# Mutating a nanobody against a ParE toxin

The starting design is a nanobody (VHH) modelled against ParE, the toxin of a type II toxin-antitoxin system (parDE) from Azospirillaceae.

Target: MYAIFIRSEALTDMKEARDWYDSQSIGLGDRFYEALTLAFARIAETPYIFPTVQGDIHRALIRRYPYALFFEIDGQNIYILACAHTRRDPRHRPH

Starting nanobody: QVQLQESGGGLVQPGGSLRLSCAASGTIPRNSYLGWYRQAPGKERELVASIIDDDLKIYAESVEGRFTISRDNVKNTLYLQMNSLKPEDTAMYYCRDVNRNSWGQGTQVTVSS

Backbone model:
Amino acid sequence: MYAIFIRSEALTDMKEARDWYDSQSIGLGDRFYEALTLAFARIAETPYIFPTVQGDIHRALIRRYPYALFFEIDGQNIYILACAHTRRDPRHRPH
Amino acid sequence: QVQLQESGGGLVQPGGSLRLSCAASGTIPRNSYLGWYRQAPGKERELVASIIDDDLKIYAESVEGRFTISRDNVKNTLYLQMNSLKPEDTAMYYCRDVNRNSWGQGTQVTVSS
Repeated sequence: MYAIFIRSEALTDMKEARDWYDSQSIGLGDRFYEALTLAFARIAETPYIFPTVQGDIHRALIRRYPYALFFEIDGQNIYILACAHTRRDPRHRPH
Repeated sequence: QVQLQESGGGLVQPGGSLRLSCAASGTIPRNSYLGWYRQAPGKERELVASIIDDDLKIYAESVEGRFTISRDNVKNTLYLQMNSLKPEDTAMYYCRDVNRNSWGQGTQVTVSS
């Protein structure tokens, strides 16, 4: 069973996205977080199915939202490095 | 309406341990998304750890290897075991039921160097 560890920069990314969606419509930020939760579960279940985009960094698209999670795998630990907008954020392509 | 009550905070020396508990007043489904968050003075509330079901554990990297989240589905209680505490862990700790967007009142943890 994998455990997920979220880097502080990724936590900030997620909060900023949530706040932005809440500013667009009340409750939309909560729906974004639900999508994140499902993405975490998918990543933890079968992390290697998600393609690498640079070196050992994998990318998982968040369903119905233009955001992606970037993560690396070390044994039974998954480290979430960033949560970036797929079109506006240069971190969508982490080099 | 589910109410959450944290307990177990206190003053501890660096390197010490505390165990936080969060008791729920109503039934929490097994597939609930539960978590611990903390807020230090002058800072935004941040994730510490969360658990989905009693299986998938998610942690802020800053607490890796030191904190362990768990839940007791019979008692409807969420736990946070905090070991190797550091001054930077000083904060108000909140329990959250993400599915219901419910928060506890918080319990203070102070790590004095």

Numbering runs sequentially along each chain, not by an antibody scheme. All structures and outcomes here come from computation, with nothing measured.

The binder's CDR2 lies along a target strand, where K57, Y59 and framework E61 form backbone hydrogen bonds with target I4 and I6. Binder L56 and I58 cover nonpolar patches on that strand and a neighboring helix. In the framework, L47 rests on target L11, while E44 and E61 form salt bridges with target K15 and R7, respectively.

Each variant is compared with the template, the best design so far. Mutations always refer to the binder.

## Y33N

Binder Y33, in CDR1, rests against T37 on a target helix. Asparagine here is predicted to improve binding. N33 keeps the contact and adds a hydrogen bond to T37, while binder N101 now bonds to target D30. A short amide probably suits the threonine hydroxyl better than a long ring does. Y33N enters the template.

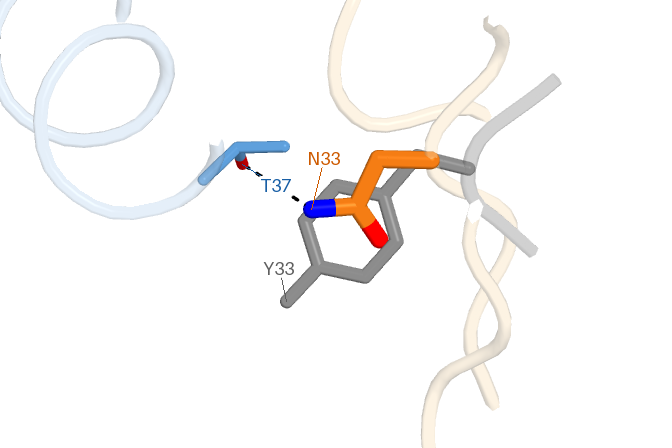
Y33N beside target T37, with the old side chain gray, the new one orange and target residues blue. In every panel, a dashed line is a polar contact in that particular model; only those that persist from model to model count as bonds in the text.

## L56N

In the template, CDR2 residue L56 sits against target I4, F40, A41 and A44. The asparagine variant ranks far lower and has no reliable pose. This nonpolar patch likely offers an amide nothing to replace the water it would shed.

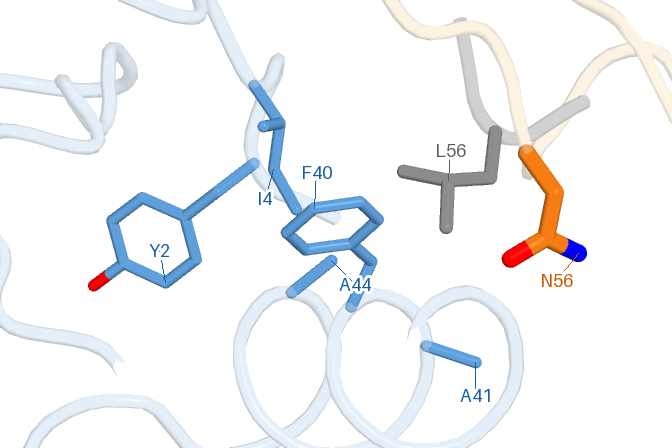
L56N with target Y2, I4, F40, A41 and A44.

## V98I

V98, in CDR3, only grazes target Y33. The predicted effect of isoleucine is strongly negative. I98 finds no stable contact, and binder N33 loses its hydrogen bond to target T37. The extra carbon may shift the loops.

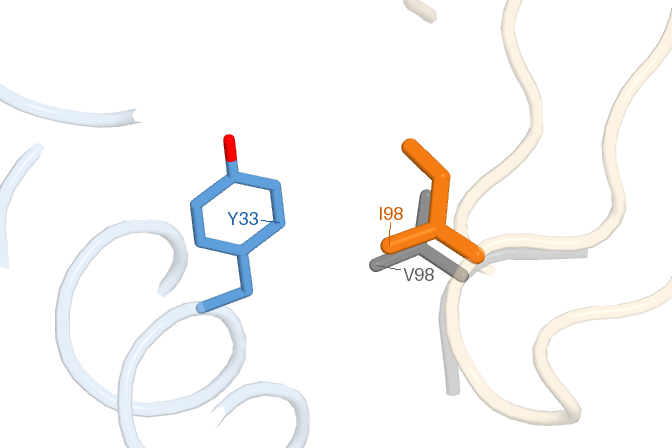
V98I near target Y33.

## N101D

CDR3 residue N101 touches and hydrogen-bonds to target D30. Aspartate is computed to be unfavorable. It puts a negative charge beside D30, probably trading the bond for repulsion, and binder N33 fits less closely against target T37.

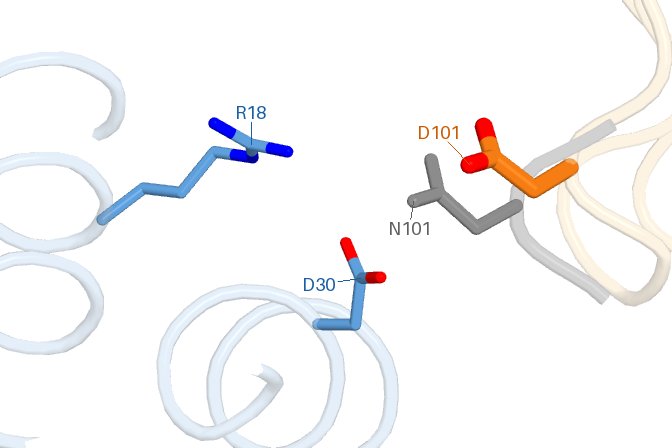
N101D with target R18 and D30.

## L56D

Aspartate replaces the leucine that covers target I4, F40, A41 and A44. This is predicted to impair binding severely, and the complex cannot be modelled with confidence. Burying a charge on this patch is likely costly.

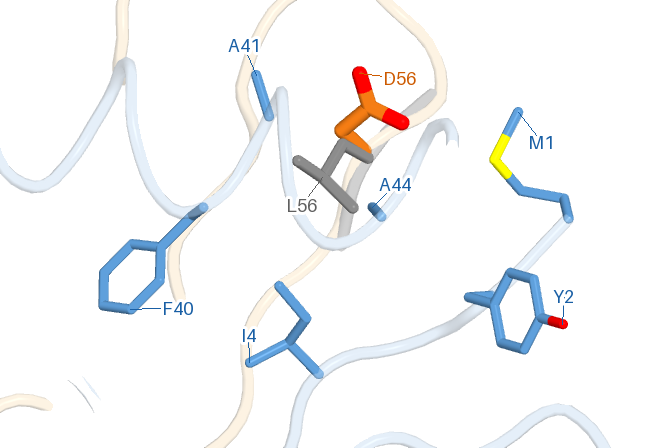
L56D, laid onto the template's pose, with target I4, F40, A41 and A44.

## N33G

Binder N33 touches target T37 and hydrogen-bonds to it. With glycine, the design ranks much lower. G33 hardly reaches T37, and losing the side chain that made the bond is the likely cause.

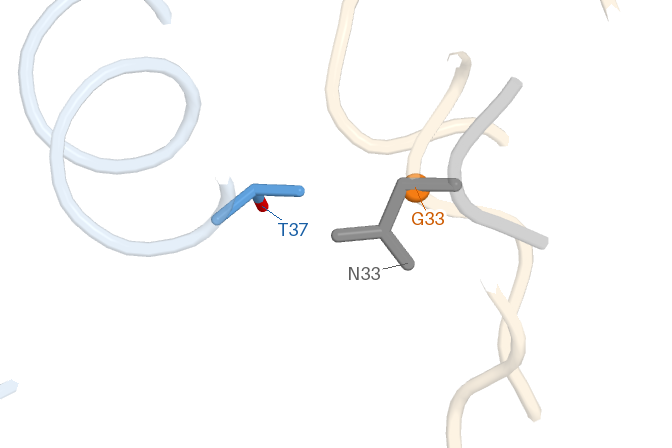
N33G beside target T37.

## Y59F

Binder Y59 pairs its backbone with target I4 and I6 and leans on F5. Removing its hydroxyl is computed to be highly unfavorable, leaving the pose uncertain. The contacts do not explain this, since phenylalanine could in principle make them all.

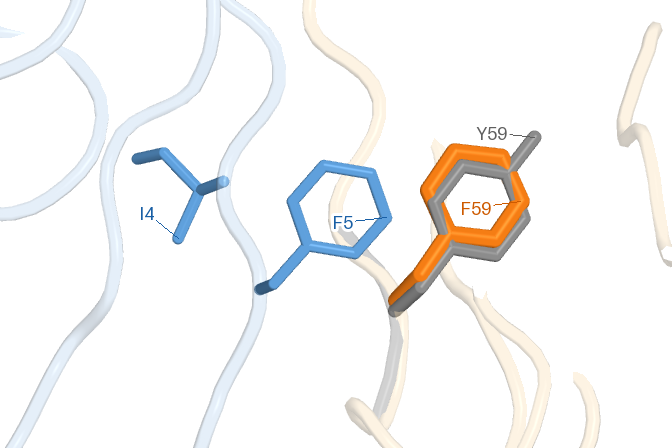
Y59F with target I4 and F5.

## N33H/R96H

Binder N33 bonds to target T37, while R96 in CDR3 forms a salt bridge with target D30 and lies near the like-charged R18. The predicted effect of two histidines is about neutral, so the template stays. H33 preserves the T37 bond, H96 has no lasting contact, and binder N101 lets go of D30. Binder D55 now rests on target M1. Gains and losses may cancel.

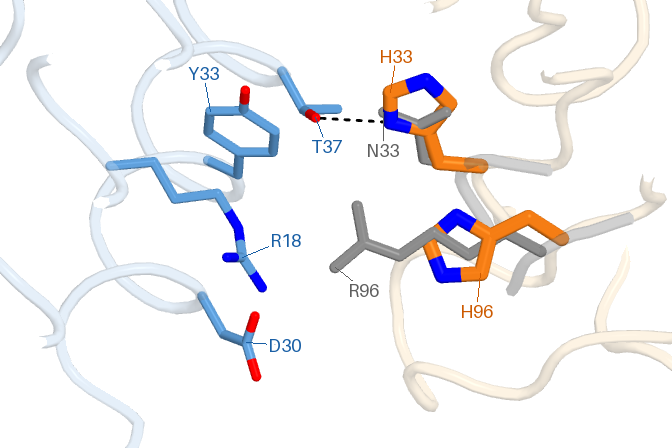
N33H/R96H with target R18, D30, Y33 and T37.

## L56Y

Tyrosine takes the place of leucine against target I4, F40, A41 and A44. The variant ranks far below the template, with no dependable pose. The ring is largely nonpolar but may be the wrong size and shape for this spot.

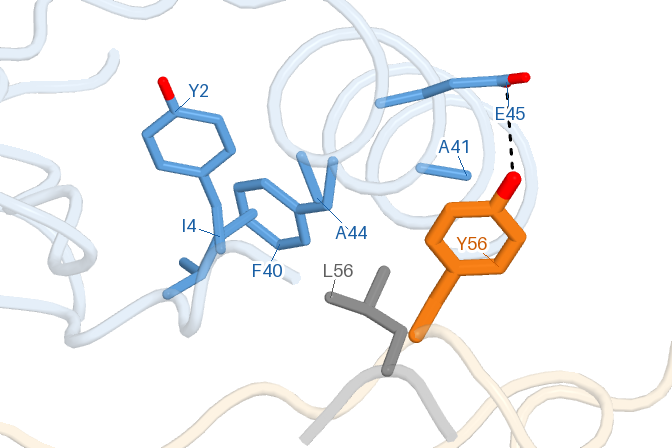
L56Y with target I4, F40, A41, A44 and E45.

## K57T

Binder K57 meets target I4 through a hydrogen bond between backbones. Threonine is predicted to impair binding sharply, and no convincing pose emerges. A backbone bond does not require lysine, so the contacts leave the loss unexplained.

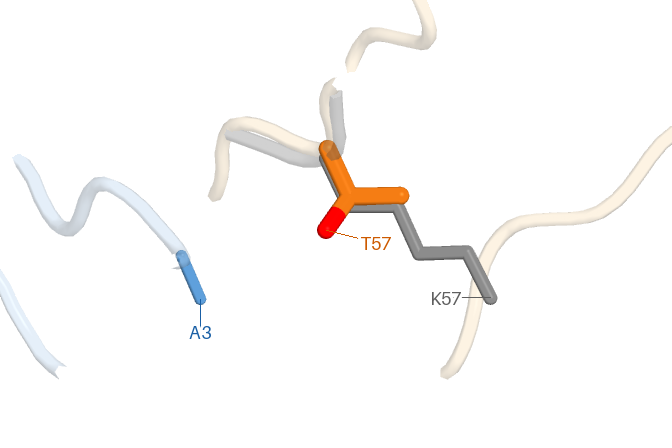
K57T near target A3.

## K57I

The same lysine, with its backbone bond to target I4, becomes isoleucine. The predicted effect is large and negative, again without a trustworthy pose. Threonine and isoleucine both branch next to the backbone and lack a positive charge, and either feature might unsettle CDR2.

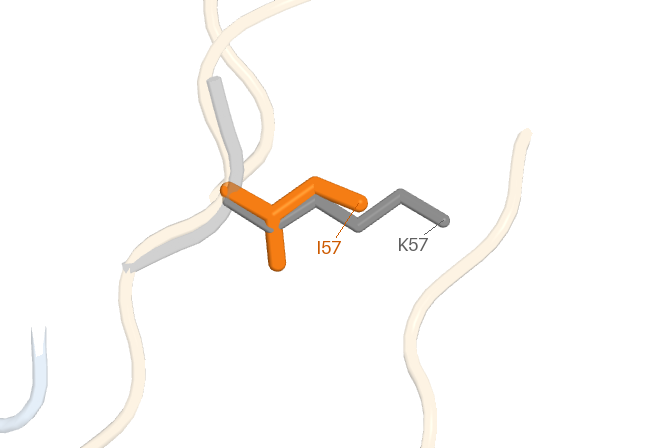
K57I, with no target residue close enough to draw.

## D55G

CDR2 residue D55 just brushes target M1. Glycine is predicted to improve binding greatly. The contacts do not show why: G55 also just brushes M1, binder N33 loosens against target T37, and binder R96 leaves both the favorable D30 and the repulsive R18 on the target. Glycine may ease the CDR2 turn leading into the paired strand. D55G is carried forward.

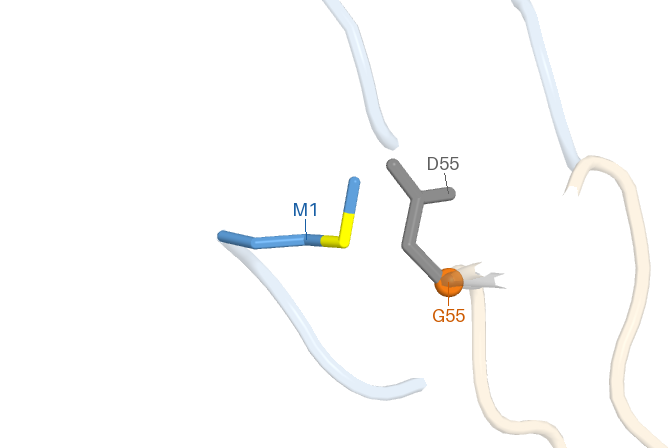
D55G near target M1.

## D54S/Y59M

Binder D54 has no consistent target contact, while Y59 bonds through its backbone to target I4 and I6 and touches F5. The double mutant ranks higher and becomes the template. M59 keeps those contacts, so neither ring nor hydroxyl is essential here, and S54 lightly touches target M1.

Elsewhere, binder N33 settles back onto target T37, and binder V98 gains a backbone hydrogen bond to target R18, although binder R96 approaches that arginine again. Neither mutation can be credited alone.

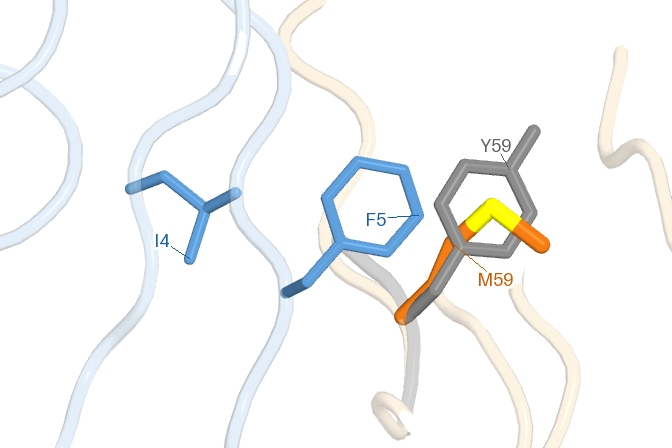
Y59M with target I4 and F5.

## L56Y/N99H

Binder L56 now covers target I4, F40 and A44. N99, in CDR3, has a backbone bond to target R18, hydrogen-bonds to T37 and touches target Y33 and E34. The pair of mutations is computed to be very unfavorable.

Y56 leaves I4 and F40, lying instead on target M1, A41, A44 and E45. H99 holds no stable contact, and binder V98 loses target R18 and Y33. Both mutations may contribute, though L56Y alone fared badly on an earlier template.

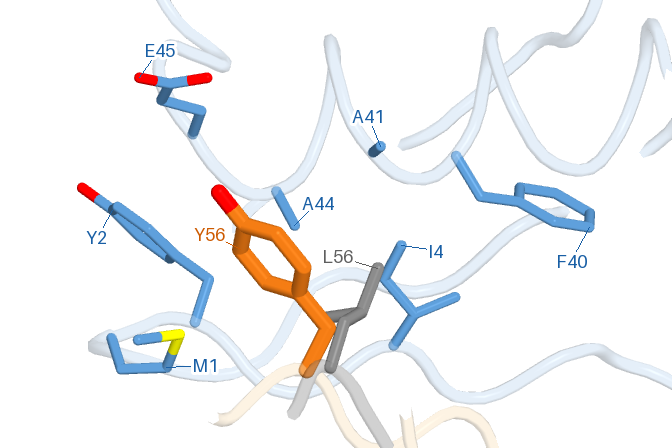
L56Y with target M1, I4, F40, A41, A44 and E45.

## S54Y

Binder S54 makes only glancing contact with target M1. The predicted effect of tyrosine is negative. Y54 finds no partner, binder L56 slips off target F40, and binder E44 comes near the like-charged target D19. The bulky ring may nudge the whole pose.

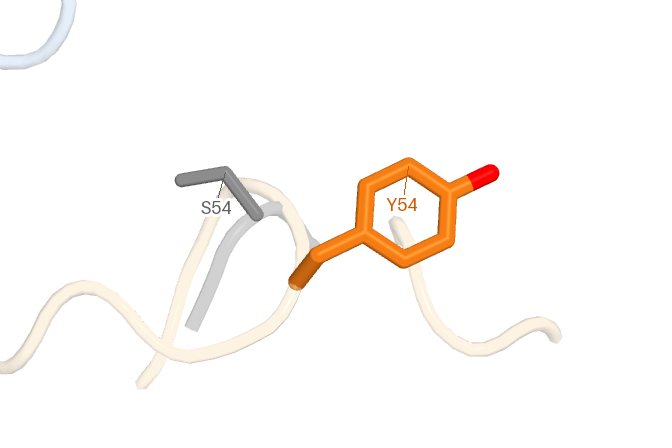
S54Y, with no target residue within drawing range.

## N99T

Binder N99 links CDR3 to target R18, Y33, E34 and T37. Threonine is predicted to impair binding. T99 keeps none of these contacts reliably, and binder V98 loses its bond to R18. The amide's reach and geometry probably help seat the loop.

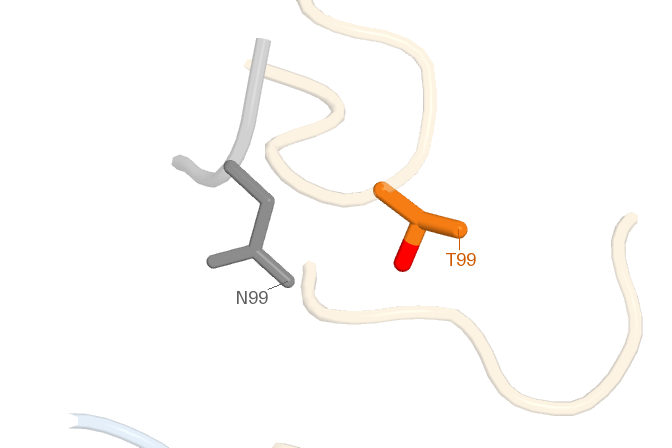
N99T, with the old binder laid onto the new pose and no target residue near enough to draw.

## N33D/L56I

Binder N33 bonds to target T37, and L56 covers target I4, F40 and A44. Together these mutations rank much lower. D33 scarcely meets T37, I56 trades I4 and F40 for target M1 and A41, and binder V98 loses target R18 and Y33. Both replacements preserve size, which suggests that charge or branching matters, but their effects cannot be separated.

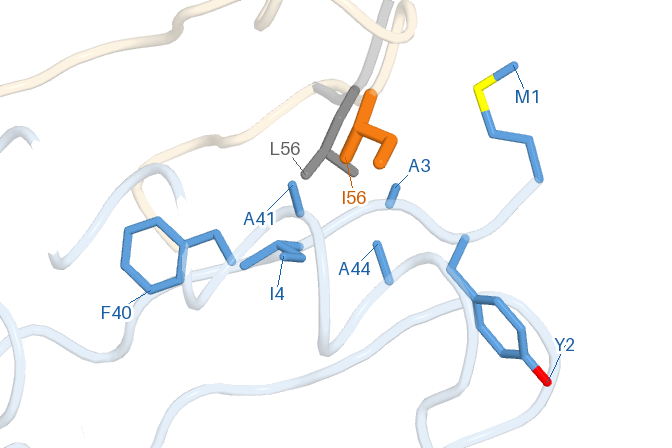
L56I with target M1, I4, F40, A41 and A44.

## N31W/N99Y

CDR1 residue N31 rests on target L38, and binder N99 contacts target R18, Y33, E34 and T37. The two aromatic replacements are computed to be unfavorable. Neither ring keeps a target contact, and binder V98 again leaves R18 and Y33. The pattern resembles N99T, but N31W may share the blame.

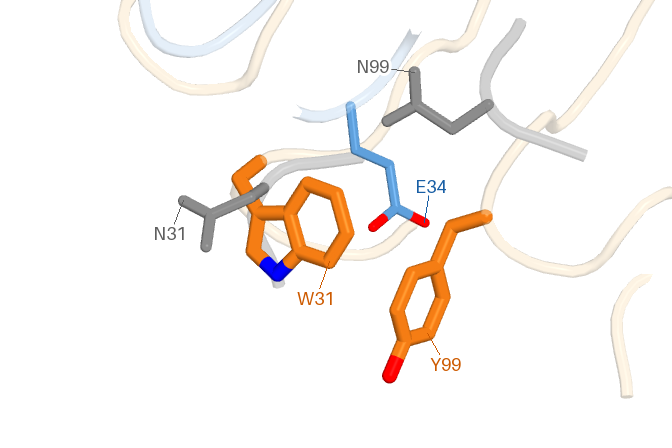
N31W/N99Y near target E34, with the old binder laid onto the new pose.

## The best design

The best design carries Y33N/D54S/D55G/Y59M. It ranks far higher than the start, and its interface is predicted with confidence.

Final nanobody: QVQLQESGGGLVQPGGSLRLSCAASGTIPRNSNLGWYRQAPGKERELVASIIDSGLKIMAESVEGRFTISRDNVKNTLYLQMNSLKPEDTAMYYCRDVNRNSWGQGTQVTVSS

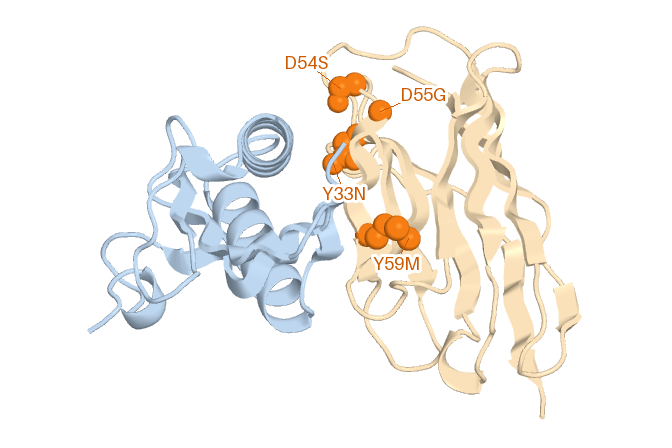
The whole final complex, with the target pale blue, the binder pale orange and side chains that differ from the start as orange spheres.

## What this target wants

The predictions favor a binder that pairs its backbone with target I4 and I6 through positions 57, 59 and 61, and covers target I4, F40 and A44 with leucine at 56. They favor lysine at 57 and accept methionine at 59. In the preceding turn, they prefer glycine at 55 and serine over tyrosine at 54.

Along the helices, they favor neutral hydrogen-bonding side chains: asparagine at binder 33 and 99, both reaching target T37. Valine at binder 98 rests on target Y33 and bonds through its backbone to R18. Binder I58, L47 and the salt bridges from E44, E61 and R100 to target K15, R7 and E34 also support the modelled interface, though none was varied.

The predictions disfavor polar, charged or aromatic residues at binder 56, threonine or isoleucine at 57, glycine at 33, and an acid facing target D30. Even conservative swaps such as V98I and Y59F are computed to be costly.